Nanobody variants against a histidine kinase

The target is a signal transduction histidine kinase from Eubacteriales, possibly a single domain of it. The site is mostly helical, with a stretch rich in glutamate and aspartate beside a patch of small and nonpolar side chains.

Target sequence: MTFTEKIEDILPEIDIDTGLMYCGDDEELFEEVVGEFIDGEMTASIEENYENENWKNYQIQVHAVKGTSLTIGAKKLHEEAMEIEQSVKKGDVDFAKEHHEAFMSHYKNVLEGLKRCIE

Starting nanobody: QVQLVESGGGLVQPGGSLRLSCAASGFTFRLRSMTWVRQAPGKGPEWIATIKSNTSATYDDSTKGRFTISRDNAKNTLYLQMTSLKPEDTALYYCAKVFILRIFYPYLEFDYRGPGTQVTVSS

Here is the predicted structure of the unmutated complex.
């Protein structure tokens, strides 16, 4: 199976056309960018900053998830990160607290699925 | 854990040659674009060359024709063959993974480079 066929099978929420578009329709580059998304994952540090109420660093990391998830075609994860980032920028930490667990669960699920695609 | 370890540096006369190696572990080396960068004392980092997983390579104009980047994916090793060395090539040389998504990661502390190997070209 090709890399993109594995994504369609394992993690169909990924919009492959969007990810390829950002990579100039270069499938090798797209696979490399997905590998970089995985290598740069921040689940443990995001959780630590959330638990310590370090909203400045939390916002910085969620911003990274927002941008990188769109680049690989993880549009729902991008939207979740964007909403949380916007709320924290406005000082609405109650919104972030309400959505954090679902966001992290989804982020981890995307990471796990992508890891299976590059094996 | 990502590790990059450079070797092959040393003292060489002008006009000489050296081959640098970069041993990689802790990531899927065959999929990642890799780069060589150098830094002389008191100067900023200077990009030398990048090689893709398919072995396609690009070079900075200043070293093009004298330096050749290559890789052996079976050995997880990156190389820099340097020829016609000049005193201005004196620097710490290090390899790095290409960081395509860097603009999204301000303040990140990833180990994207090795500690480097010193090249000294003495006139």

Numbering runs sequentially along each chain, without an antibody scheme. All structures and binding effects here are computed, and only experiments could confirm them.

The first step is N54R in CDR2, where the binder's Asn54 only grazes target Glu28. The variant is predicted to bind far better and becomes the current lead. Arg54 lies against Glu28, hydrogen-bonds to it through the backbone and forms a salt bridge with target Glu31. A long, positive side chain probably suits this acidic pair in both reach and charge.

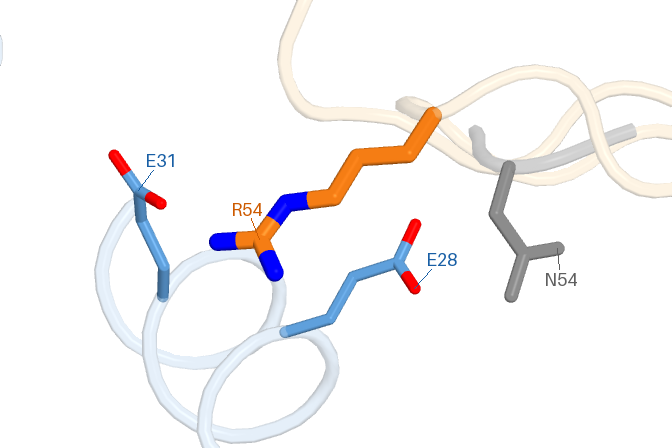
N54R beside target Glu28 and Glu31, with the old side chain gray, the new one orange and target residues blue. Throughout, dashed lines are the polar contacts of just the one model drawn; the text counts only contacts that most of the models share.

Next, K52H replaces a CDR2 lysine in marginal contact with target Glu28. The variant shows greatly reduced binding in the prediction. His52 finds no stable partner, and binder Phe27 and Thr28 lose contacts with target Asp39. Histidine is shorter and mostly neutral, so the likely cost is the positive charge near an acidic surface.

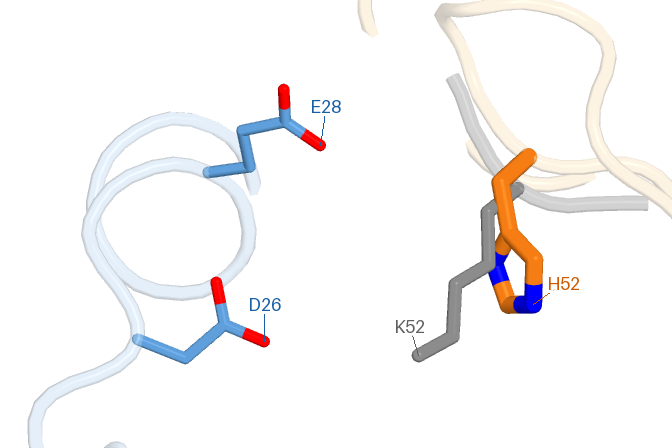
K52H with target Asp26 and Glu28.

R54F and Y105R come together, replacing the arginine on target Glu28 and Glu31 and a CDR3 tyrosine resting on target Met42, Ala64 and Thr68. Against the current lead, computed binding is judged far worse. No reliable bound arrangement emerges. Removing the salt bridge or putting a charge on a largely nonpolar patch could each be responsible.

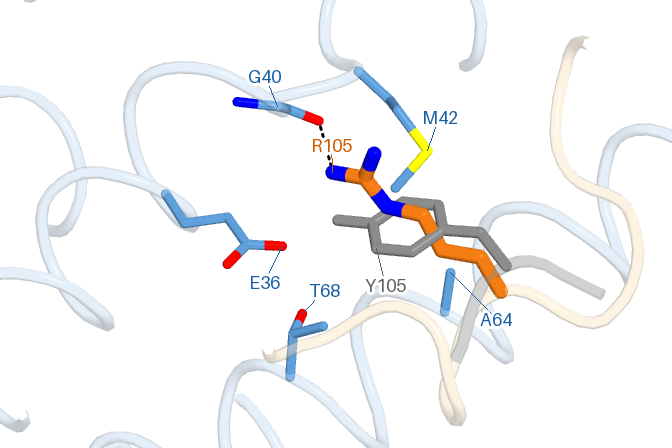
Y105R with target Met42, Ala64 and Thr68.

R32S shortens a CDR1 arginine that forms salt bridges with target Glu36 and Asp39. This is expected to be a far better binder, and it is carried forward with N54R. Ser32 merely brushes target Glu32, but binder Lys97 now pairs with Glu32 and leans on Glu36, while the backbone of binder Ser53 bonds to target Glu28. The bulky arginine may have kept its neighbors from seating well, despite its favorable charge.

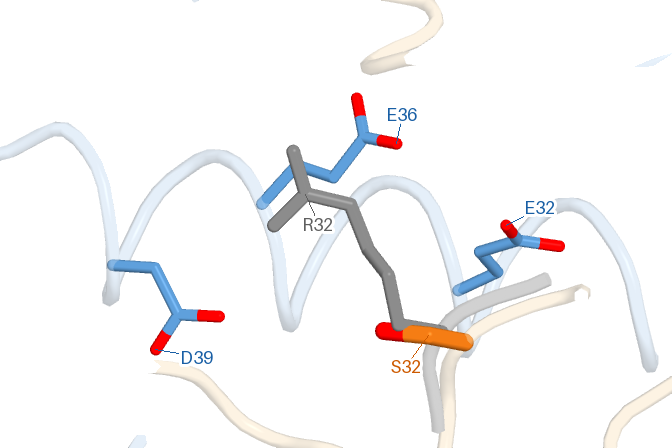
R32S with target Glu32, Glu36 and Asp39.

F99Y adds a hydroxyl to a CDR3 ring that rests on target Glu36. The variant shows reduced modelled binding. Tyr99 keeps that contact, but binder Lys97 and Ile100 lose contacts with target Glu32 as Ser53 gains them, and Lys97 no longer leans on Glu36. The hydroxyl may unsettle this shared network.

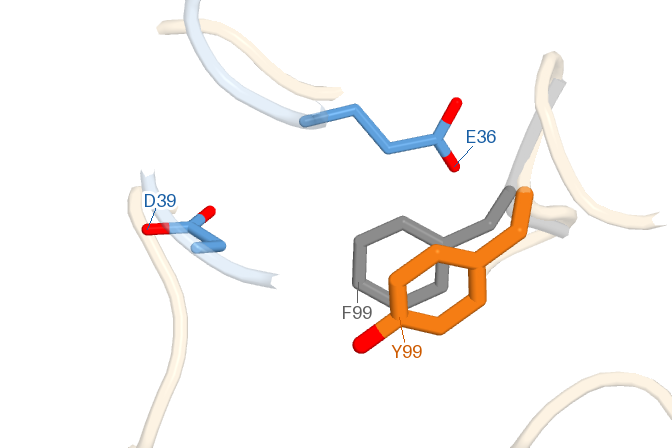
F99Y with target Glu36 and Asp39.

R30Q changes a CDR1 arginine that hydrogen-bonds to the backbone of target Ile118. Its predicted binding is far worse than the current lead's. Gln30 hardly reaches Ile118, and binder Ser33 and Ser53 each lose a backbone hydrogen bond, although Ser53 makes others. Arginine's length and charge probably help secure this edge of the site.

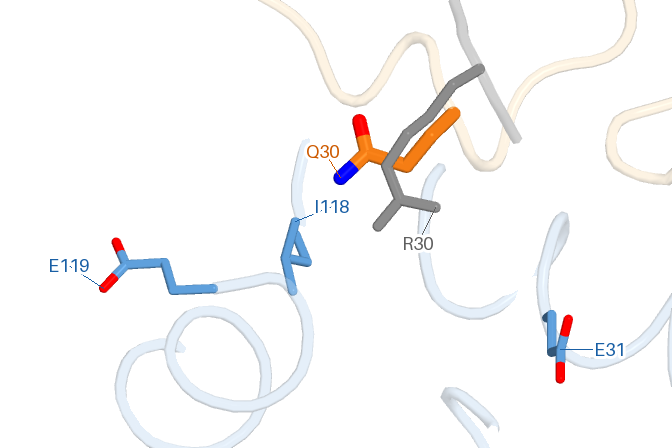
R30Q with target Glu31, Ile118 and Glu119.

The next step combines S53Y and I100P. In CDR2, Ser53 hydrogen-bonds to target Glu28; in CDR3, Ile100 sits against target Glu32, Val33 and Glu36, bonding to the last through its backbone. The pair is predicted to make a much poorer binder, and the nanobody cannot be placed with confidence. Proline has no amide hydrogen to donate and tyrosine may crowd the serine's space, but their effects cannot be separated.

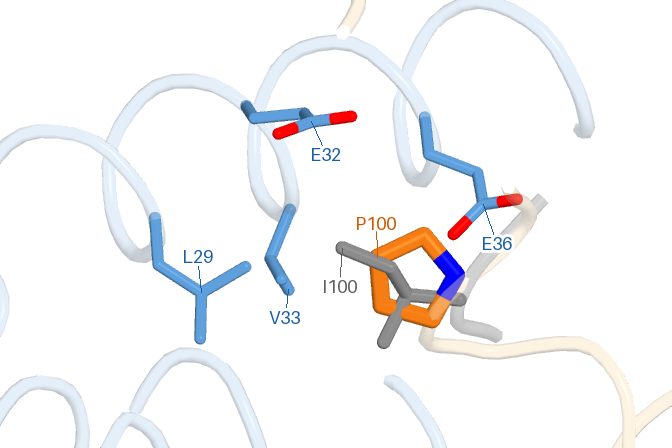
I100P with target Leu29, Glu32, Val33 and Glu36.

S53D alters only that serine, with its hydrogen bonds to target Glu28. The variant shows sharply reduced computed binding. Asp53 brings a negative charge close to Glu28, and neighboring Arg54 loses its hold on target Glu28 and Glu31. Repulsion is the likely cause.

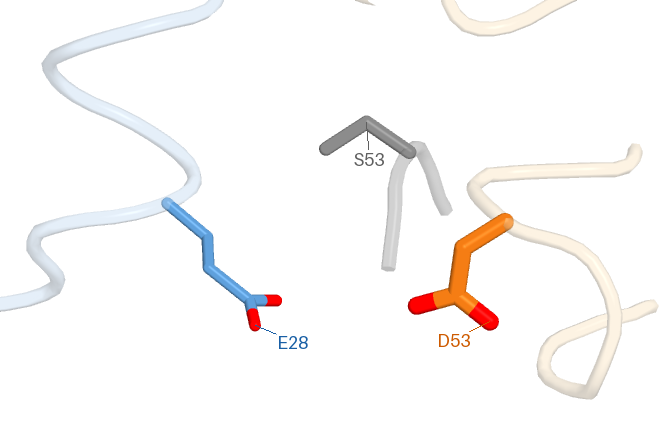
S53D with target Glu28.

F104L replaces a CDR3 ring lying over target Gly67 and Thr68. Predicted binding is judged about equivalent, and the current lead keeps Phe104. Leu104 contacts only Thr68, which suggests that a smaller hydrophobic group is enough here.

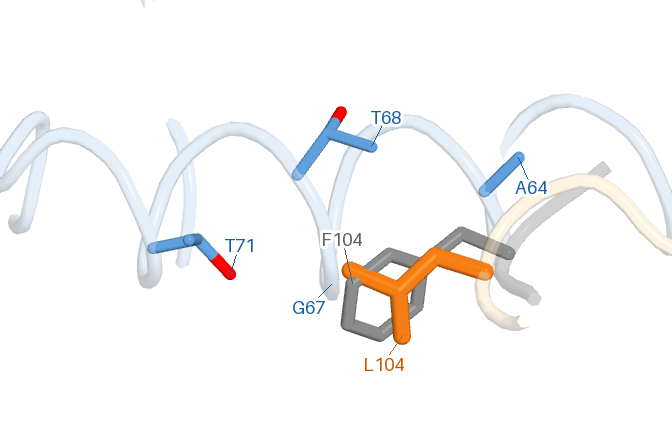
F104L with target Ala64, Gly67, Thr68 and Thr71.

L31H and V98H change a CDR1 leucine nestled against target Glu31 and Ile118 and a CDR3 valine that skims target Glu36. The expected result is a far worse binder. Yet His31 keeps the packing and adds hydrogen bonds to both partners, while His98 stays peripheral. The contacts do not explain the loss.

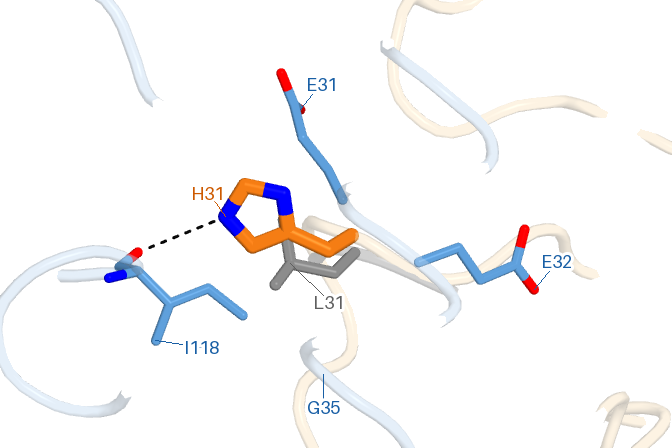
L31H with target Glu31, Glu32, Gly35 and Ile118.

L101W enlarges a CDR3 leucine that fits among target Val33, Glu36, Phe37, Thr68 and Thr71, its backbone bonded to Glu36. The variant shows much weaker binding in the model. Trp101 loses both that hydrogen bond and the Phe37 contact, and the network around target Glu32 rearranges. The indole is probably too large to settle as deeply as leucine.

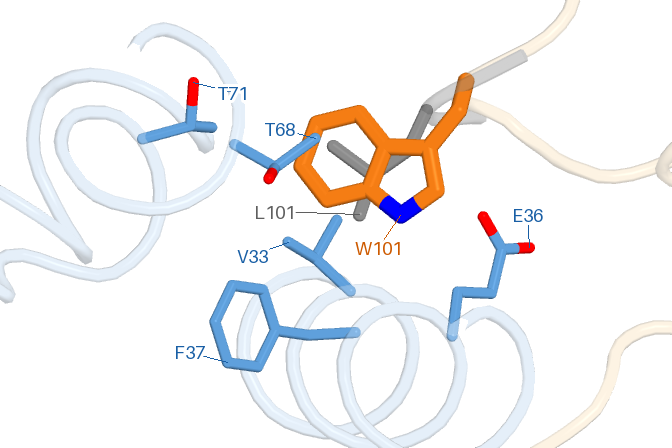
L101W with target Val33, Glu36, Phe37, Thr68 and Thr71.

L31I and Y105F alter the leucine on target Glu31 and Ile118 and the tyrosine on target Met42, Ala64 and Thr68. Compared with the current lead, binding is computed to be worse. Both new residues keep the same partners, but binder Arg54 loses its salt bridge to Glu31. Isoleucine's different branching might disturb that glutamate, though the missing tyrosine hydroxyl could also matter.

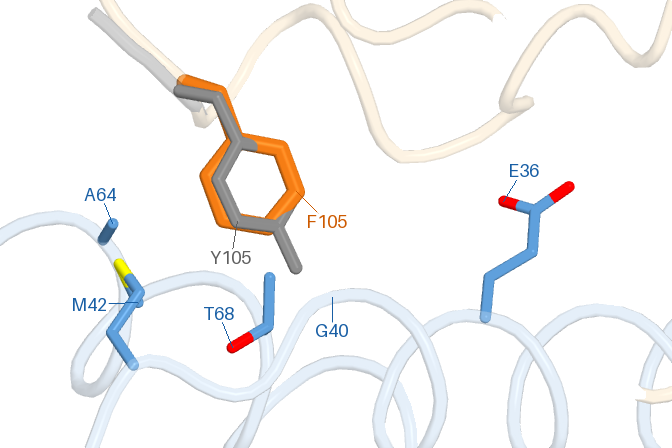
Y105F with target Met42, Ala64 and Thr68.

V98A trims the CDR3 valine that scarcely meets target Glu36. The change is predicted to be roughly neutral and is not kept. Ala98 is just as peripheral, so this side chain seems to contribute little directly to the interface.

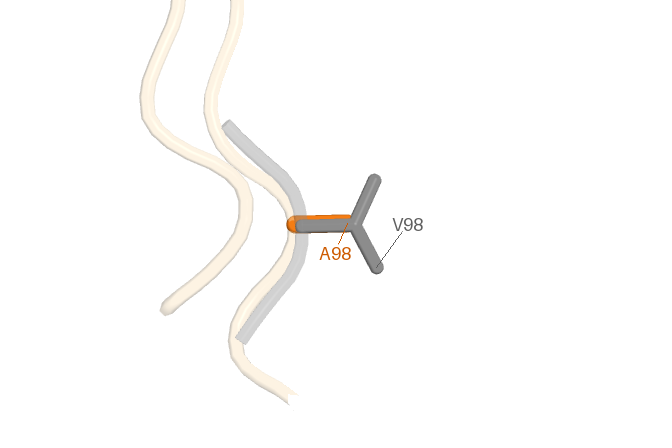
V98A, with no target residue near enough to draw.

R30G and L101D replace the arginine bonded to target Ile118 and the leucine seated by target Val33 and Phe37. The variant shows far lower predicted binding, with no dependable model of the complex. Glycine cannot make the side-chain hydrogen bond, and aspartate would bring a charge into a largely nonpolar pocket beside target Glu36. Either or both could account for the result.

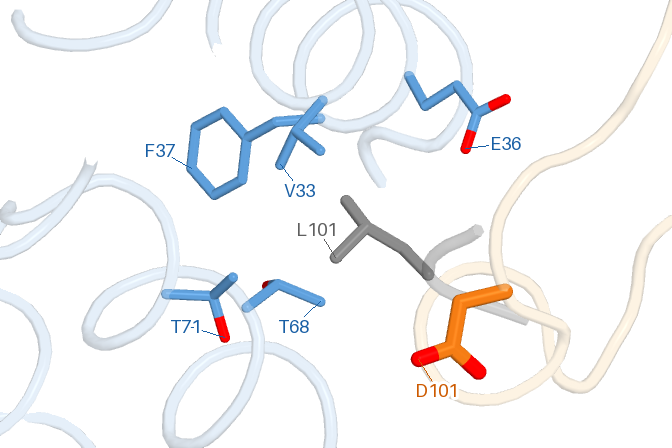
L101D with target Val33, Glu36, Phe37, Thr68 and Thr71.

T28I and I100Y change a CDR1 threonine that hydrogen-bonds to target Asp39 and the CDR3 isoleucine on target Glu32, Val33 and Glu36. Modelled binding is judged better, and both edits join the current lead. Ile28 gives up the side-chain hydrogen bond, keeps the backbone one and lies against target Gly35, Ile38 and Asp39. Tyr100 retains the old contacts, reaches target Leu29 and hydrogen-bonds to Glu32, which also gains binder Ser53 as a partner and loses Lys97. Broader packing with the backbone bonds intact is a plausible reason, though neither edit can be credited alone.

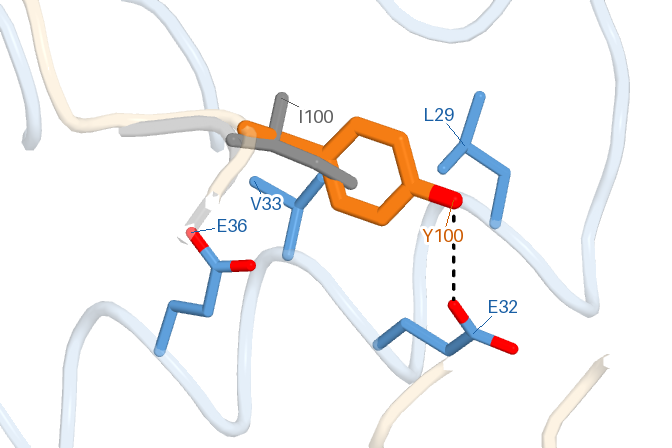
I100Y with target Leu29, Glu32, Val33 and Glu36.

F99Y is now made in this new background, where Phe99 still rests on target Glu36. It is expected to be about neutral, and the current lead stands. Tyr99 keeps its contact, while binder Lys97 loses its salt bridge to Glu36 and Tyr100 loses some packing. The contacts do not make clear why the edit costs less than before.

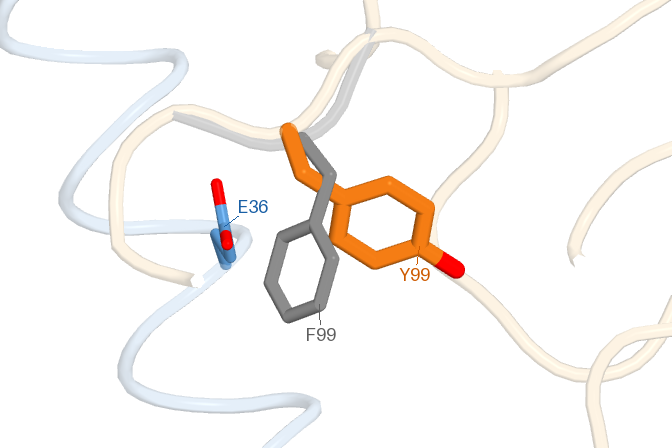
F99Y with target Glu36.

The best design overall carries T28I, R32S, N54R and I100Y. It is predicted to bind far better than the start, with a confidently modelled interface.

Final nanobody: QVQLVESGGGLVQPGGSLRLSCAASGFIFRLSSMTWVRQAPGKGPEWIATIKSRTSATYDDSTKGRFTISRDNAKNTLYLQMTSLKPEDTALYYCAKVFYLRIFYPYLEFDYRGPGTQVTVSS

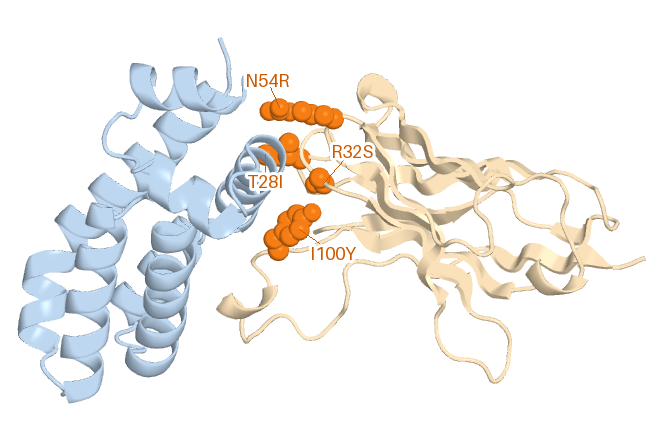
The final complex, with the target pale blue, the binder pale orange and the side chains that differ from the start as orange spheres.

The predictions favor a binder that meets the target's Asp26, Glu28 and Glu31 with positive side chains, Lys52 and Arg54, separated by a small, neutral Ser53. In CDR1 they favor Arg30 reaching the backbone of target Ile118, with Leu31 alongside and Ser33 bonded to target Glu32. Positive charge has to be well placed, since serine is preferred to a salt-bridging arginine at binder position 32.

CDR3 supplies most of the nonpolar contact. Leu101 fits the pocket by target Val33 and Phe37, the backbone at binder positions 100 and 101 holds target Glu36, and Tyr105 covers target Met42 and Thr68. Tyr100 and Ile28 are favored as a pair, while leucine at 104 and alanine at 98 are tolerated and tyrosine at 99 offers no gain. The predictions argue against an acid at binder position 53, a bulky ring at 101 and the loss of the basic side chains at 30 and 52. Proline at 100, aspartate at 101 and arginine at 105 also look risky, though each appears only alongside another edit.